Side-chain swaps in a minibinder against ribosomal protein S18-alanine N-acetyltransferase

The target is ribosomal protein S18-alanine N-acetyltransferase from Eubacteriales.

Target sequence: MNILVRKMTKEDIPQTAAIEREAFSVPWDEQGFAEAIAQEQNIFSVAECQGEIIGYCGMYTAADEGEITNVAVKEEFRKHGVGSRILAYMIRQAADKGIAGIYLEVRSSNEAAQKLYRKYGFLAVGTRKNFYRKPDEDAIVMMCQPEISTTGKFHDHL

Starting binder sequence: SRKLTEEEFYELAEKLIERAAELREAGEPRRYIATQYALKKAAAKFSKDYGRRVIIYENENGDPIRVEIL

Predicted starting complex, target first:
Amino acid sequence: MNILVRKMTKEDIPQTAAIEREAFSVPWDEQGFAEAIAQEQNIFSVAECQGEIIGYCGMYTAADEGEITNVAVKEEFRKHGVGSRILAYMIRQAADKGIAGIYLEVRSSNEAAQKLYRKYGFLAVGTRKNFYRKPDEDAIVMMCQPEISTTGKFHDHL
Amino acid sequence: SRKLTEEEFYELAEKLIERAAELREAGEPRRYIATQYALKKAAAKFSKDYGRRVIIYENENGDPIRVEIL
């Protein structure tokens, strides 16, 4: 399986929005993605296989901080390392742009996602009480320093 | 990329803070984060435009509650 992770373009938005609709009960529409990628400082990426968009990730940035708002992979392509490939790409792009810290939120009960994020250098740094609804749940805030993750210092053995 | 006056910046920041609070109450975390970053971006731009620091004060949950230009 040949997977390419690259910058999201306007042409990618229809397929990205389709994945979004399948993944979320309150999905973004195409205009939401268009507005996000129109802001040059934001980092939005897609994973592509043979011309098909199979996953995406979005990061908002301001000054030297970034925040990942979502990572999504088509169900049939899950557990093939696509999410890991996307996350590694996002960390590299953030480092190249001089981002000093990447933040994200994750449901406190989502141990699988937390384990994946720890593999890529994210550490818990706080909580946001009742951040999620349906059901109500706290978020764990996690942070990664992309320059450390990309230089090989403290390299993960996996 | 027009420079905002100090008054216009405070008005924008107040609106974004109010919007973030609404989105937190509504349980829309991704739109909440987008709004939080719009505030951070506006603060960074004002700071760059005028060479002045802008502080975004947050509550214990990390929600923005007010801004201050130093």
């Amino acid at each position: 399986m040949n997977i390419l992770v690259r910058k999201m373009t306007k042409e990618d938005i229809p397929q990205t929005a389709a994945i979004e609709r399948e993944a979320f009960s309150v999905p973004w529409d195409e205009q939401g993605f268009a507005e996000a990628i129109a802001q040059e400082q934001n980092i939005f990426s897609v994973a592509e296989c043979q011309g098909e968009i199979i996953g995406y990730c979005g990061m908002y940035t301001a000054a030297d901080e970034g925040e990942i708002t979502n990572v999504a992979v088509k169900e049939e392509f899950r557990k093939h390392g696509v999410g890991s490939r996307i996350l590694a790409y996002m960390i590299r792009q953030a480092a190249d742009k001089g981002i000093a810290g990447i933040y994200l939120e994750v449901r406190s009960s989502n141990e699988a996602a937390q384990k994946l994020y720890r593999k890529y250098g994210f550490l818990a740094v706080g909580t946001r009480k009742n951040f999620y609804r349906k059901p109500d749940e706290d978020a764990i805030v996690m942070m990664c320093q992309p320059e450390i993750s990309t230089t090989g210092k403290f390299h993960d053995h996996l | 990329s027009r420079k905002l006056t100090e008054e216009e910046f405070y008005e924008l920041a107040e609106k974004l803070i109010e919007r973030a609070a609404e989105l937190r109450e509504a349980g829309e975390p991704r739109r909440y984060i987008a709004t939080q970053y719009a505030l951070k971006k506006a603060a960074a731009k004002f700071s760059k435009d005028y060479g002045r620091r802008v502080i975004i004060y947050e509550n214990e949950n990390g929600d923005p509650i007010r801004v201050e230009i130093l």

All structures and effects on binding described here are computed predictions, not measurements.

1. The R24F/I33K mutant is predicted to destabilize the complex strongly. In the binder's first helix, Phe24 keeps Arg24's contact with target Phe131 but cannot hydrogen-bond to the backbone of Lys129 and Asn130. In the second helix, Lys33 gives up Ile33's contact with target Thr69 and forms salt bridges with Glu67 and Glu105, but lies near the like-charged Arg128. Either swap could be responsible.

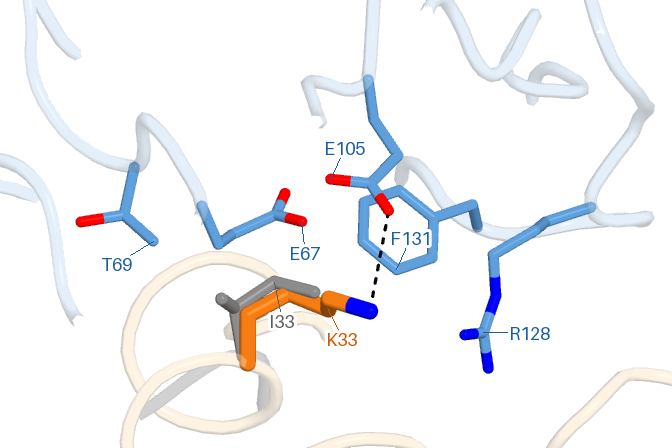
I33K is shown with the old side chain in gray, the new one in orange, and target residues Glu67, Thr69, Glu105, Arg128 and Phe131 in blue. Each close-up shows one of several predicted models, with close polar atoms joined by dashes; the description keeps to bonds found in a majority of the models.

2. With R24E and Y37N, computed binding goes down sharply. The mutant has no reliable placement, so its contacts are unknown. Glu24 reverses a charge, and Asn37, in the second helix, is much smaller than the tyrosine that covers target Tyr60, Thr61, Ala62 and Glu65 to Glu67.

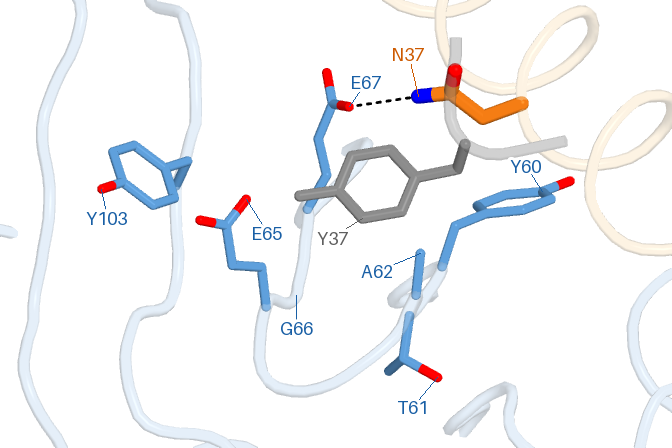
Y37N is shown with target Tyr60, Thr61, Ala62, Glu65 and Glu67.

3. Combining K41Q with L70Q is computed to be favorable, and this mutant becomes the best design so far. In the second helix, binder Gln41 still touches the target's own Gln41 and adds Ala62. It trades lysine's hydrogen bond to target Gln39 for bonds to Asn42 and the Thr61 backbone, which suit an amide that both donates and accepts. Binder Arg31 also gains a bond to the target's Pro27 backbone. The binder's terminal residue 70 makes no lasting contact in either form, so K41Q is the likelier cause.

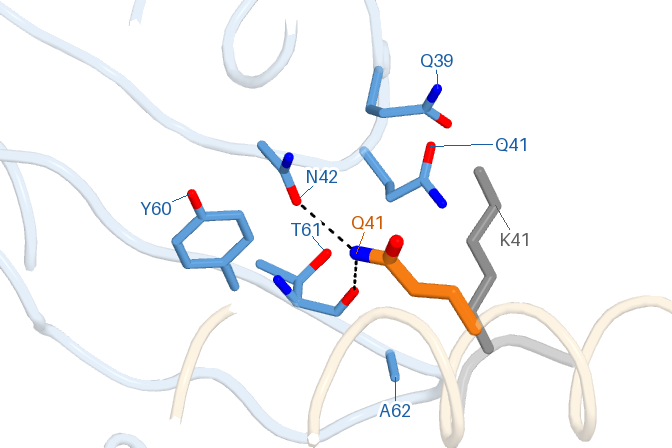
K41Q is shown with target Gln39, Gln41, Asn42, Thr61 and Ala62.

4. Swapping in P29R and K40E is expected to hurt badly, and the binder cannot be placed with confidence. In the best design so far, the second helix rests Pro29 against target Phe131 and Tyr132 and pairs Lys40 with Glu65. A bulky arginine may crowd the aromatic rings, while Glu40 would repel Glu65.

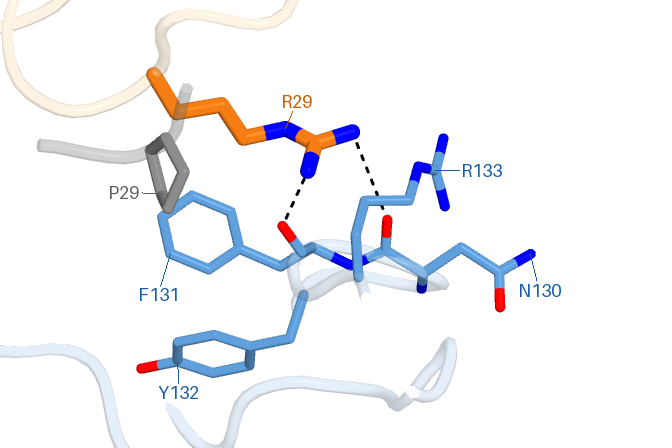
P29R is shown with target Asn130, Phe131, Tyr132 and Arg133.

5. For Y32I with A34L, both in the second helix, the predicted effect is strongly negative. Tyr32 hydrogen-bonds to target Arg128 and lies against Phe131, whereas Ile32, lacking the ring and hydroxyl, holds neither. Leu34 keeps alanine's contact with target Tyr60 and reaches Trp28, but binder Ile33 slips off Thr69. The lost tyrosine may matter, as may crowding by the leucine.

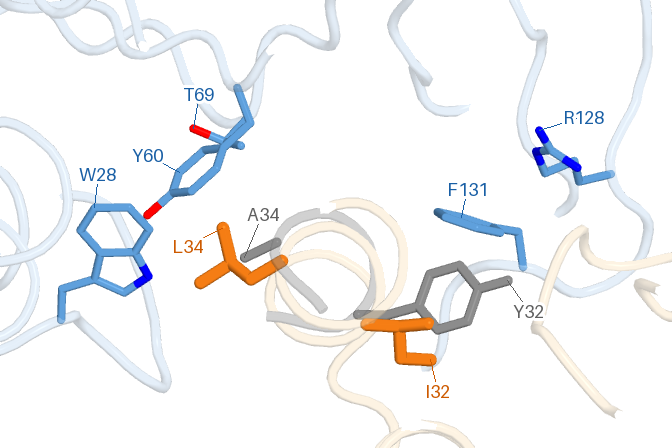
A34L and Y32I are shown with target Trp28, Tyr60, Thr69, Arg128 and Phe131.

6. P29A together with Y37L sends computed binding far down. Ala29 preserves proline's contacts with target Phe131 and Tyr132. Leu37 retains target Tyr60 and Glu67 but loses Thr61, Ala62 and Gly66, which suggests that a short, branched side chain covers this stretch poorly.

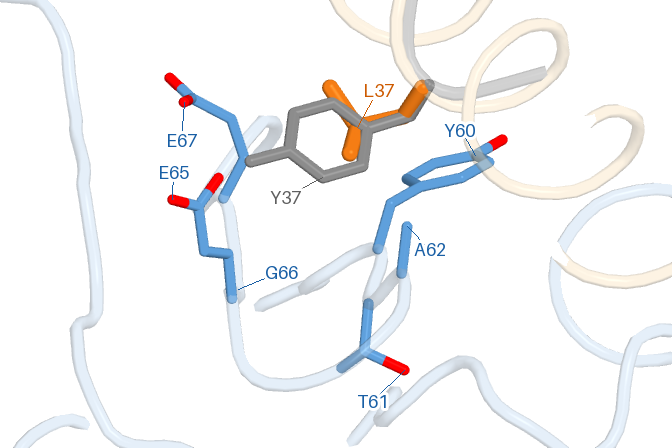
Y37L is shown with target Tyr60, Thr61, Ala62, Gly66 and Glu67.

7. The R30K/Y37H mutant is computed to be highly unfavorable. In the second helix, Lys30 keeps Arg30's salt bridge with target Glu20 and its contacts with Phe24 and Thr69. It adds Asn70 but drops the hydrogen bond to the Val26 backbone. His37, like leucine, reaches only target Tyr60 and Glu67, and binder Lys40 parts from Glu65. Keeping a charge at one position and a ring at the other appears insufficient.

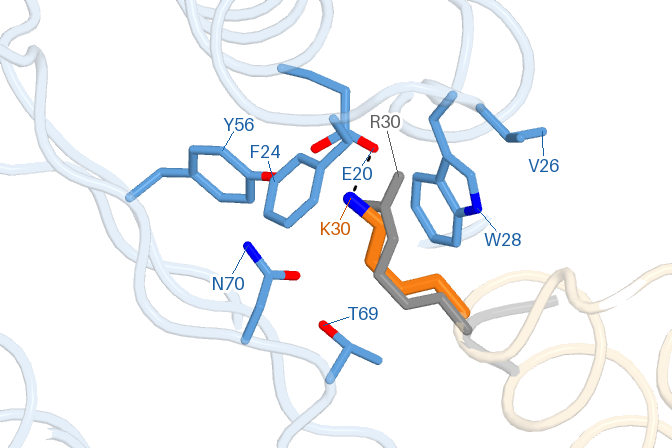
R30K is shown with target Glu20, Phe24, Val26, Thr69 and Asn70.

8. R24H and E25S, neighbors in the first helix, are predicted to destabilize the complex. The shorter His24 loses arginine's hold on target Lys129, Asn130 and Phe131, and binder Tyr32 loses its hydrogen bond to Arg128. Residue 25 only grazes target Arg133 in either form, which points to R24H.

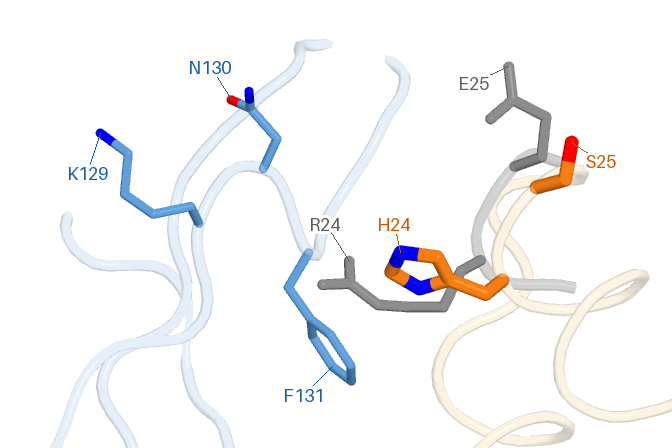
R24H and E25S are shown with target Lys129, Asn130 and Phe131.

9. Introducing R30Y and A34W has a large negative predicted effect, with no dependable binding arrangement. Tyr30 cannot supply the charge that pairs with target Glu20, and tryptophan may be too large for the space Ala34 occupies beside target Tyr60.

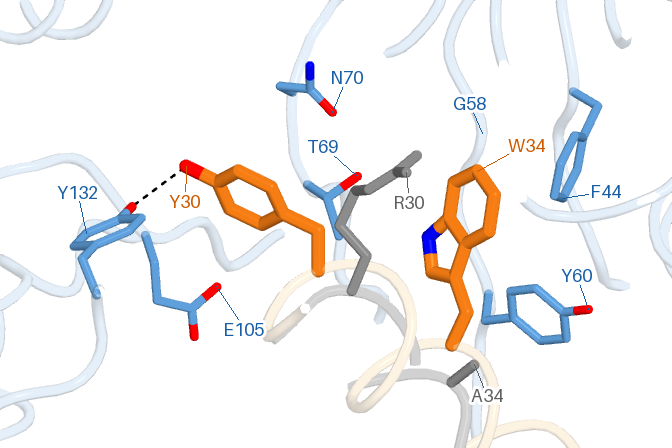
R30Y and A34W are shown with target Tyr60, Thr69, Asn70, Glu105 and Tyr132.

10. The pair I33K and K40I is expected to hurt greatly. Lys33 keeps isoleucine's contacts with target Glu67, Thr69 and Phe131, and adds a salt bridge to Glu105 and a hydrogen bond to the Ile68 backbone. Ile40 touches target Ala62 but forfeits the Glu65 salt bridge. As in mutant 1, lysine's new bonds may not repay the cost of partly burying a charge, though the accompanying swap again clouds the cause.

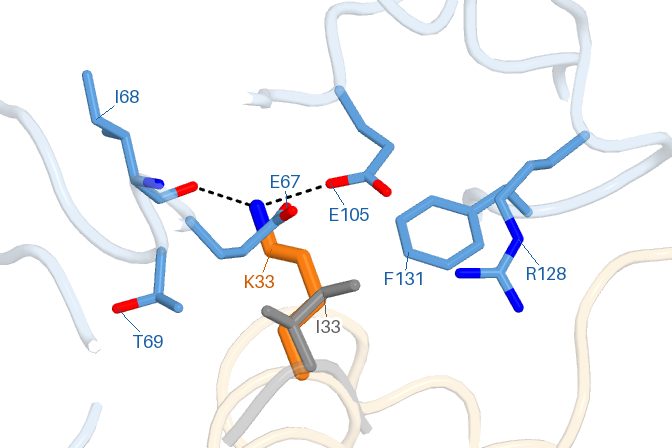
I33K is shown with target Glu67, Ile68, Thr69, Glu105 and Phe131.

11. Computed binding goes down steeply with Y37L and Q41I, and the binder's position becomes uncertain. Leucine again replaces the broad tyrosine, while isoleucine cannot make binder Gln41's hydrogen bonds to target Asn42 and Thr61. Together they probably weaken the grip on the target strand around Thr61.

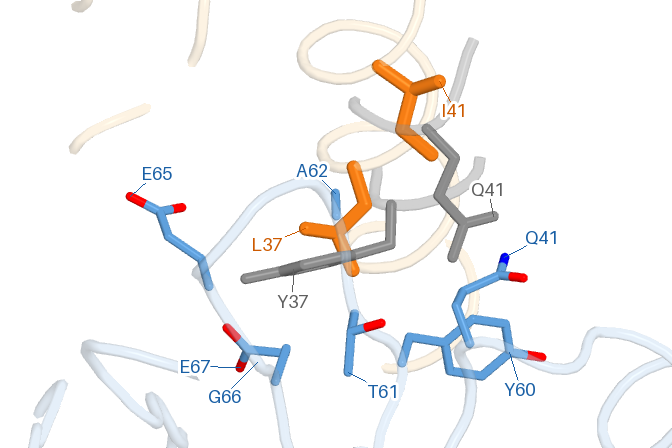
Y37L and Q41I are shown with target Gln41, Tyr60, Thr61, Ala62 and Glu67.

12. G27A with K40E is computed to be very unfavorable. Ala27, in the loop between the binder's helices, makes firmer contact with target Arg133 than glycine does, but may strain the turn. Glu40 loses the salt bridge with target Glu65 and merely brushes Ala62. Hydrogen bonds from binder Arg31, Tyr32 and Asn61 to the target also disappear.

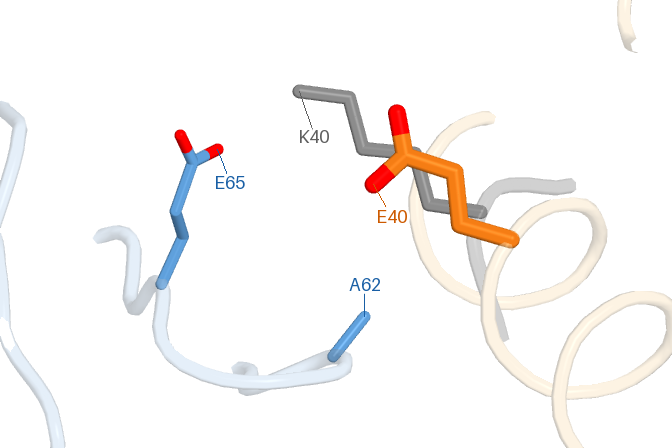
K40E is shown with target Ala62 and Glu65.

13. The swaps I33L and A44V are predicted to stabilize the complex, making this mutant the best design so far. Leu33 keeps target Glu67, Thr69 and Phe131 and adds Glu105, filling the site without a charge. Val44, farther along the second helix, only skims target Ala62 and Ala63. Binder Tyr32 and Asn61 gain interactions with target Arg128, and binder Glu28 meets Val26. The fit may be snugger overall, but neither swap can be credited alone.

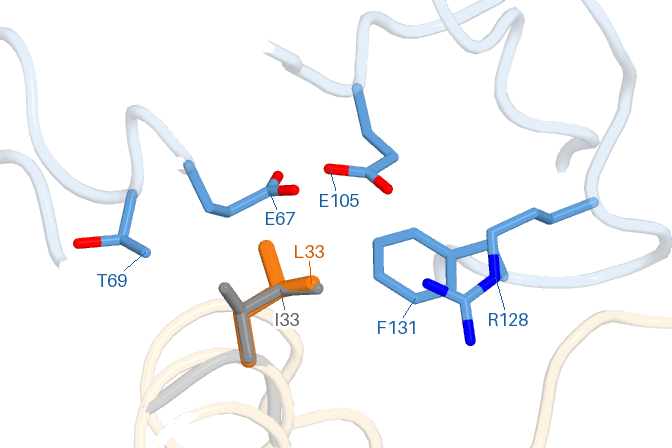
I33L is shown with target Glu67, Thr69, Glu105, Arg128 and Phe131.

14. For R24V and Y37R, the predicted effect is severely negative, and no trustworthy complex emerges. Valine cannot reproduce Arg24's hydrogen bond to the target's Asn130 backbone. Arginine at 37 has length, but its charged tip may sit poorly over target Tyr60 and Thr61 despite the nearby glutamates.

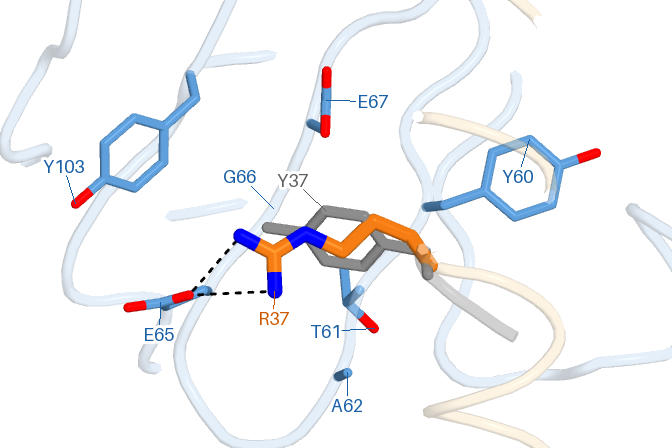
Y37R is shown with target Tyr60, Thr61, Ala62, Glu65 and Glu67.

15. Y37M with A38K is expected to help, and the mutant takes over as the best design so far. Met37 gives up target Ala62 but holds Tyr60, Glu67 and Thr61, the last of which leucine and histidine miss. Lys38 reaches target Tyr60, where alanine has no steady contact. Binder Ala34 now meets target Trp28, and binder Val44 settles against Ala62. The flexible methionine and the lysine's carbon chain may jointly stand in for the tyrosine ring.

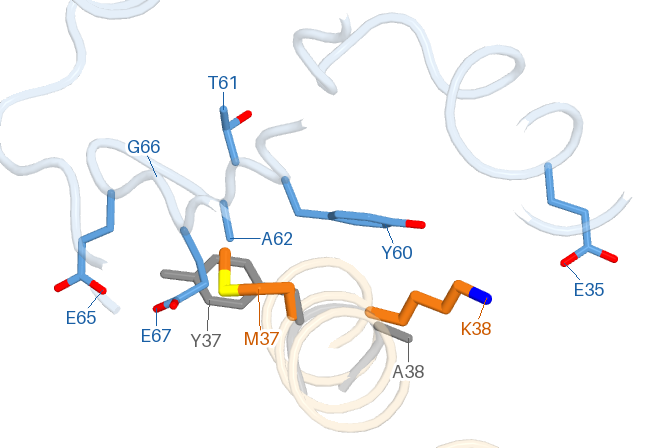
Y37M and A38K are shown with target Glu35, Tyr60, Thr61, Ala62 and Glu67.

16. With L33I and Q41Y, computed binding goes down. Ile33 touches the same target residues as leucine. Tyr41 stays against target Gln41 and Ala62 but loses the hydrogen bonds to Asn42 and Thr61. Binder Tyr32 also leaves target Arg128, and binder Lys40 leaves Glu65. The lost polar bonds offer the clearest explanation, although the swaps are not separated.

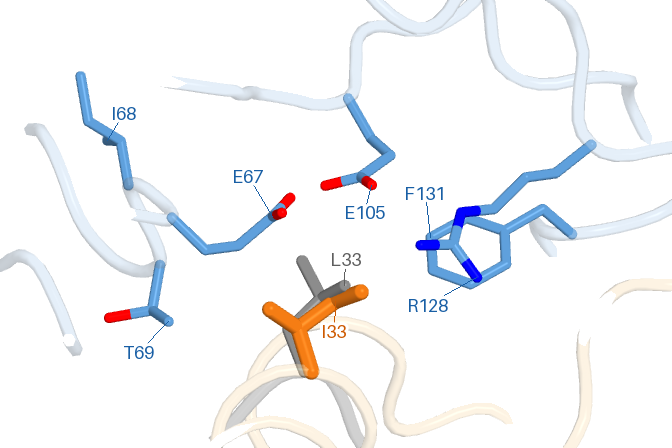
L33I is shown with target Glu67, Thr69, Glu105, Arg128 and Phe131.

Mutant 15 is the best overall and carries I33L, Y37M, A38K, K41Q, A44V and L70Q. Its interface is modelled with confidence, and its predicted binding is far better than that of the starting design.

Final binder sequence: SRKLTEEEFYELAEKLIERAAELREAGEPRRYLATQMKLKQAAVKFSKDYGRRVIIYENENGDPIRVEIQ

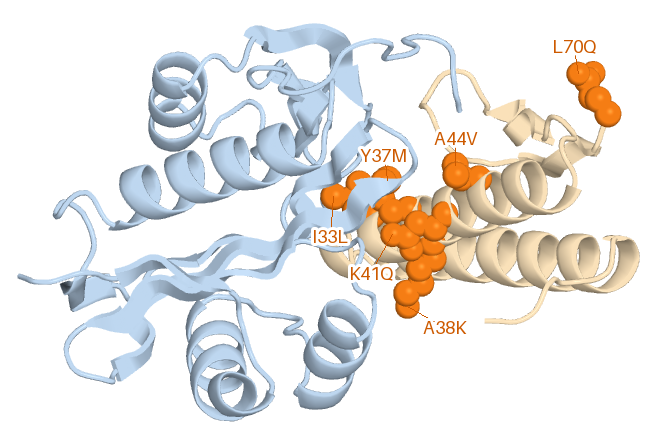
The final complex is shown with the target in pale blue, the binder in pale orange, and side chains that differ from the start as orange spheres.

Because every swap comes with a partner, the preferences at single positions are inferences. The predictions favor a binder whose second helix carries most of the interface, with uncharged side chains at its center: leucine at 33 against target Thr69 and Phe131, a small alanine at 34, and methionine at 37 with lysine at 38 over target Tyr60. Around this center they favor Arg30 for target Glu20, Lys40 for Glu65, and Gln41 for Asn42 and the Thr61 backbone. The target loop from Arg128 to Tyr132 is best served by binder Arg24, Pro29 and Tyr32, supported by binder loop residues Asn61, Gly62 and Asp63.

The predictions argue against replacing binder Arg24, Arg30 or Tyr32, putting lysine at 33 or bulk at 34, and removing the positive charge at 40. They also disfavor asparagine, leucine, histidine or arginine at 37, and isoleucine or tyrosine in place of the hydrogen-bonding glutamine at 41.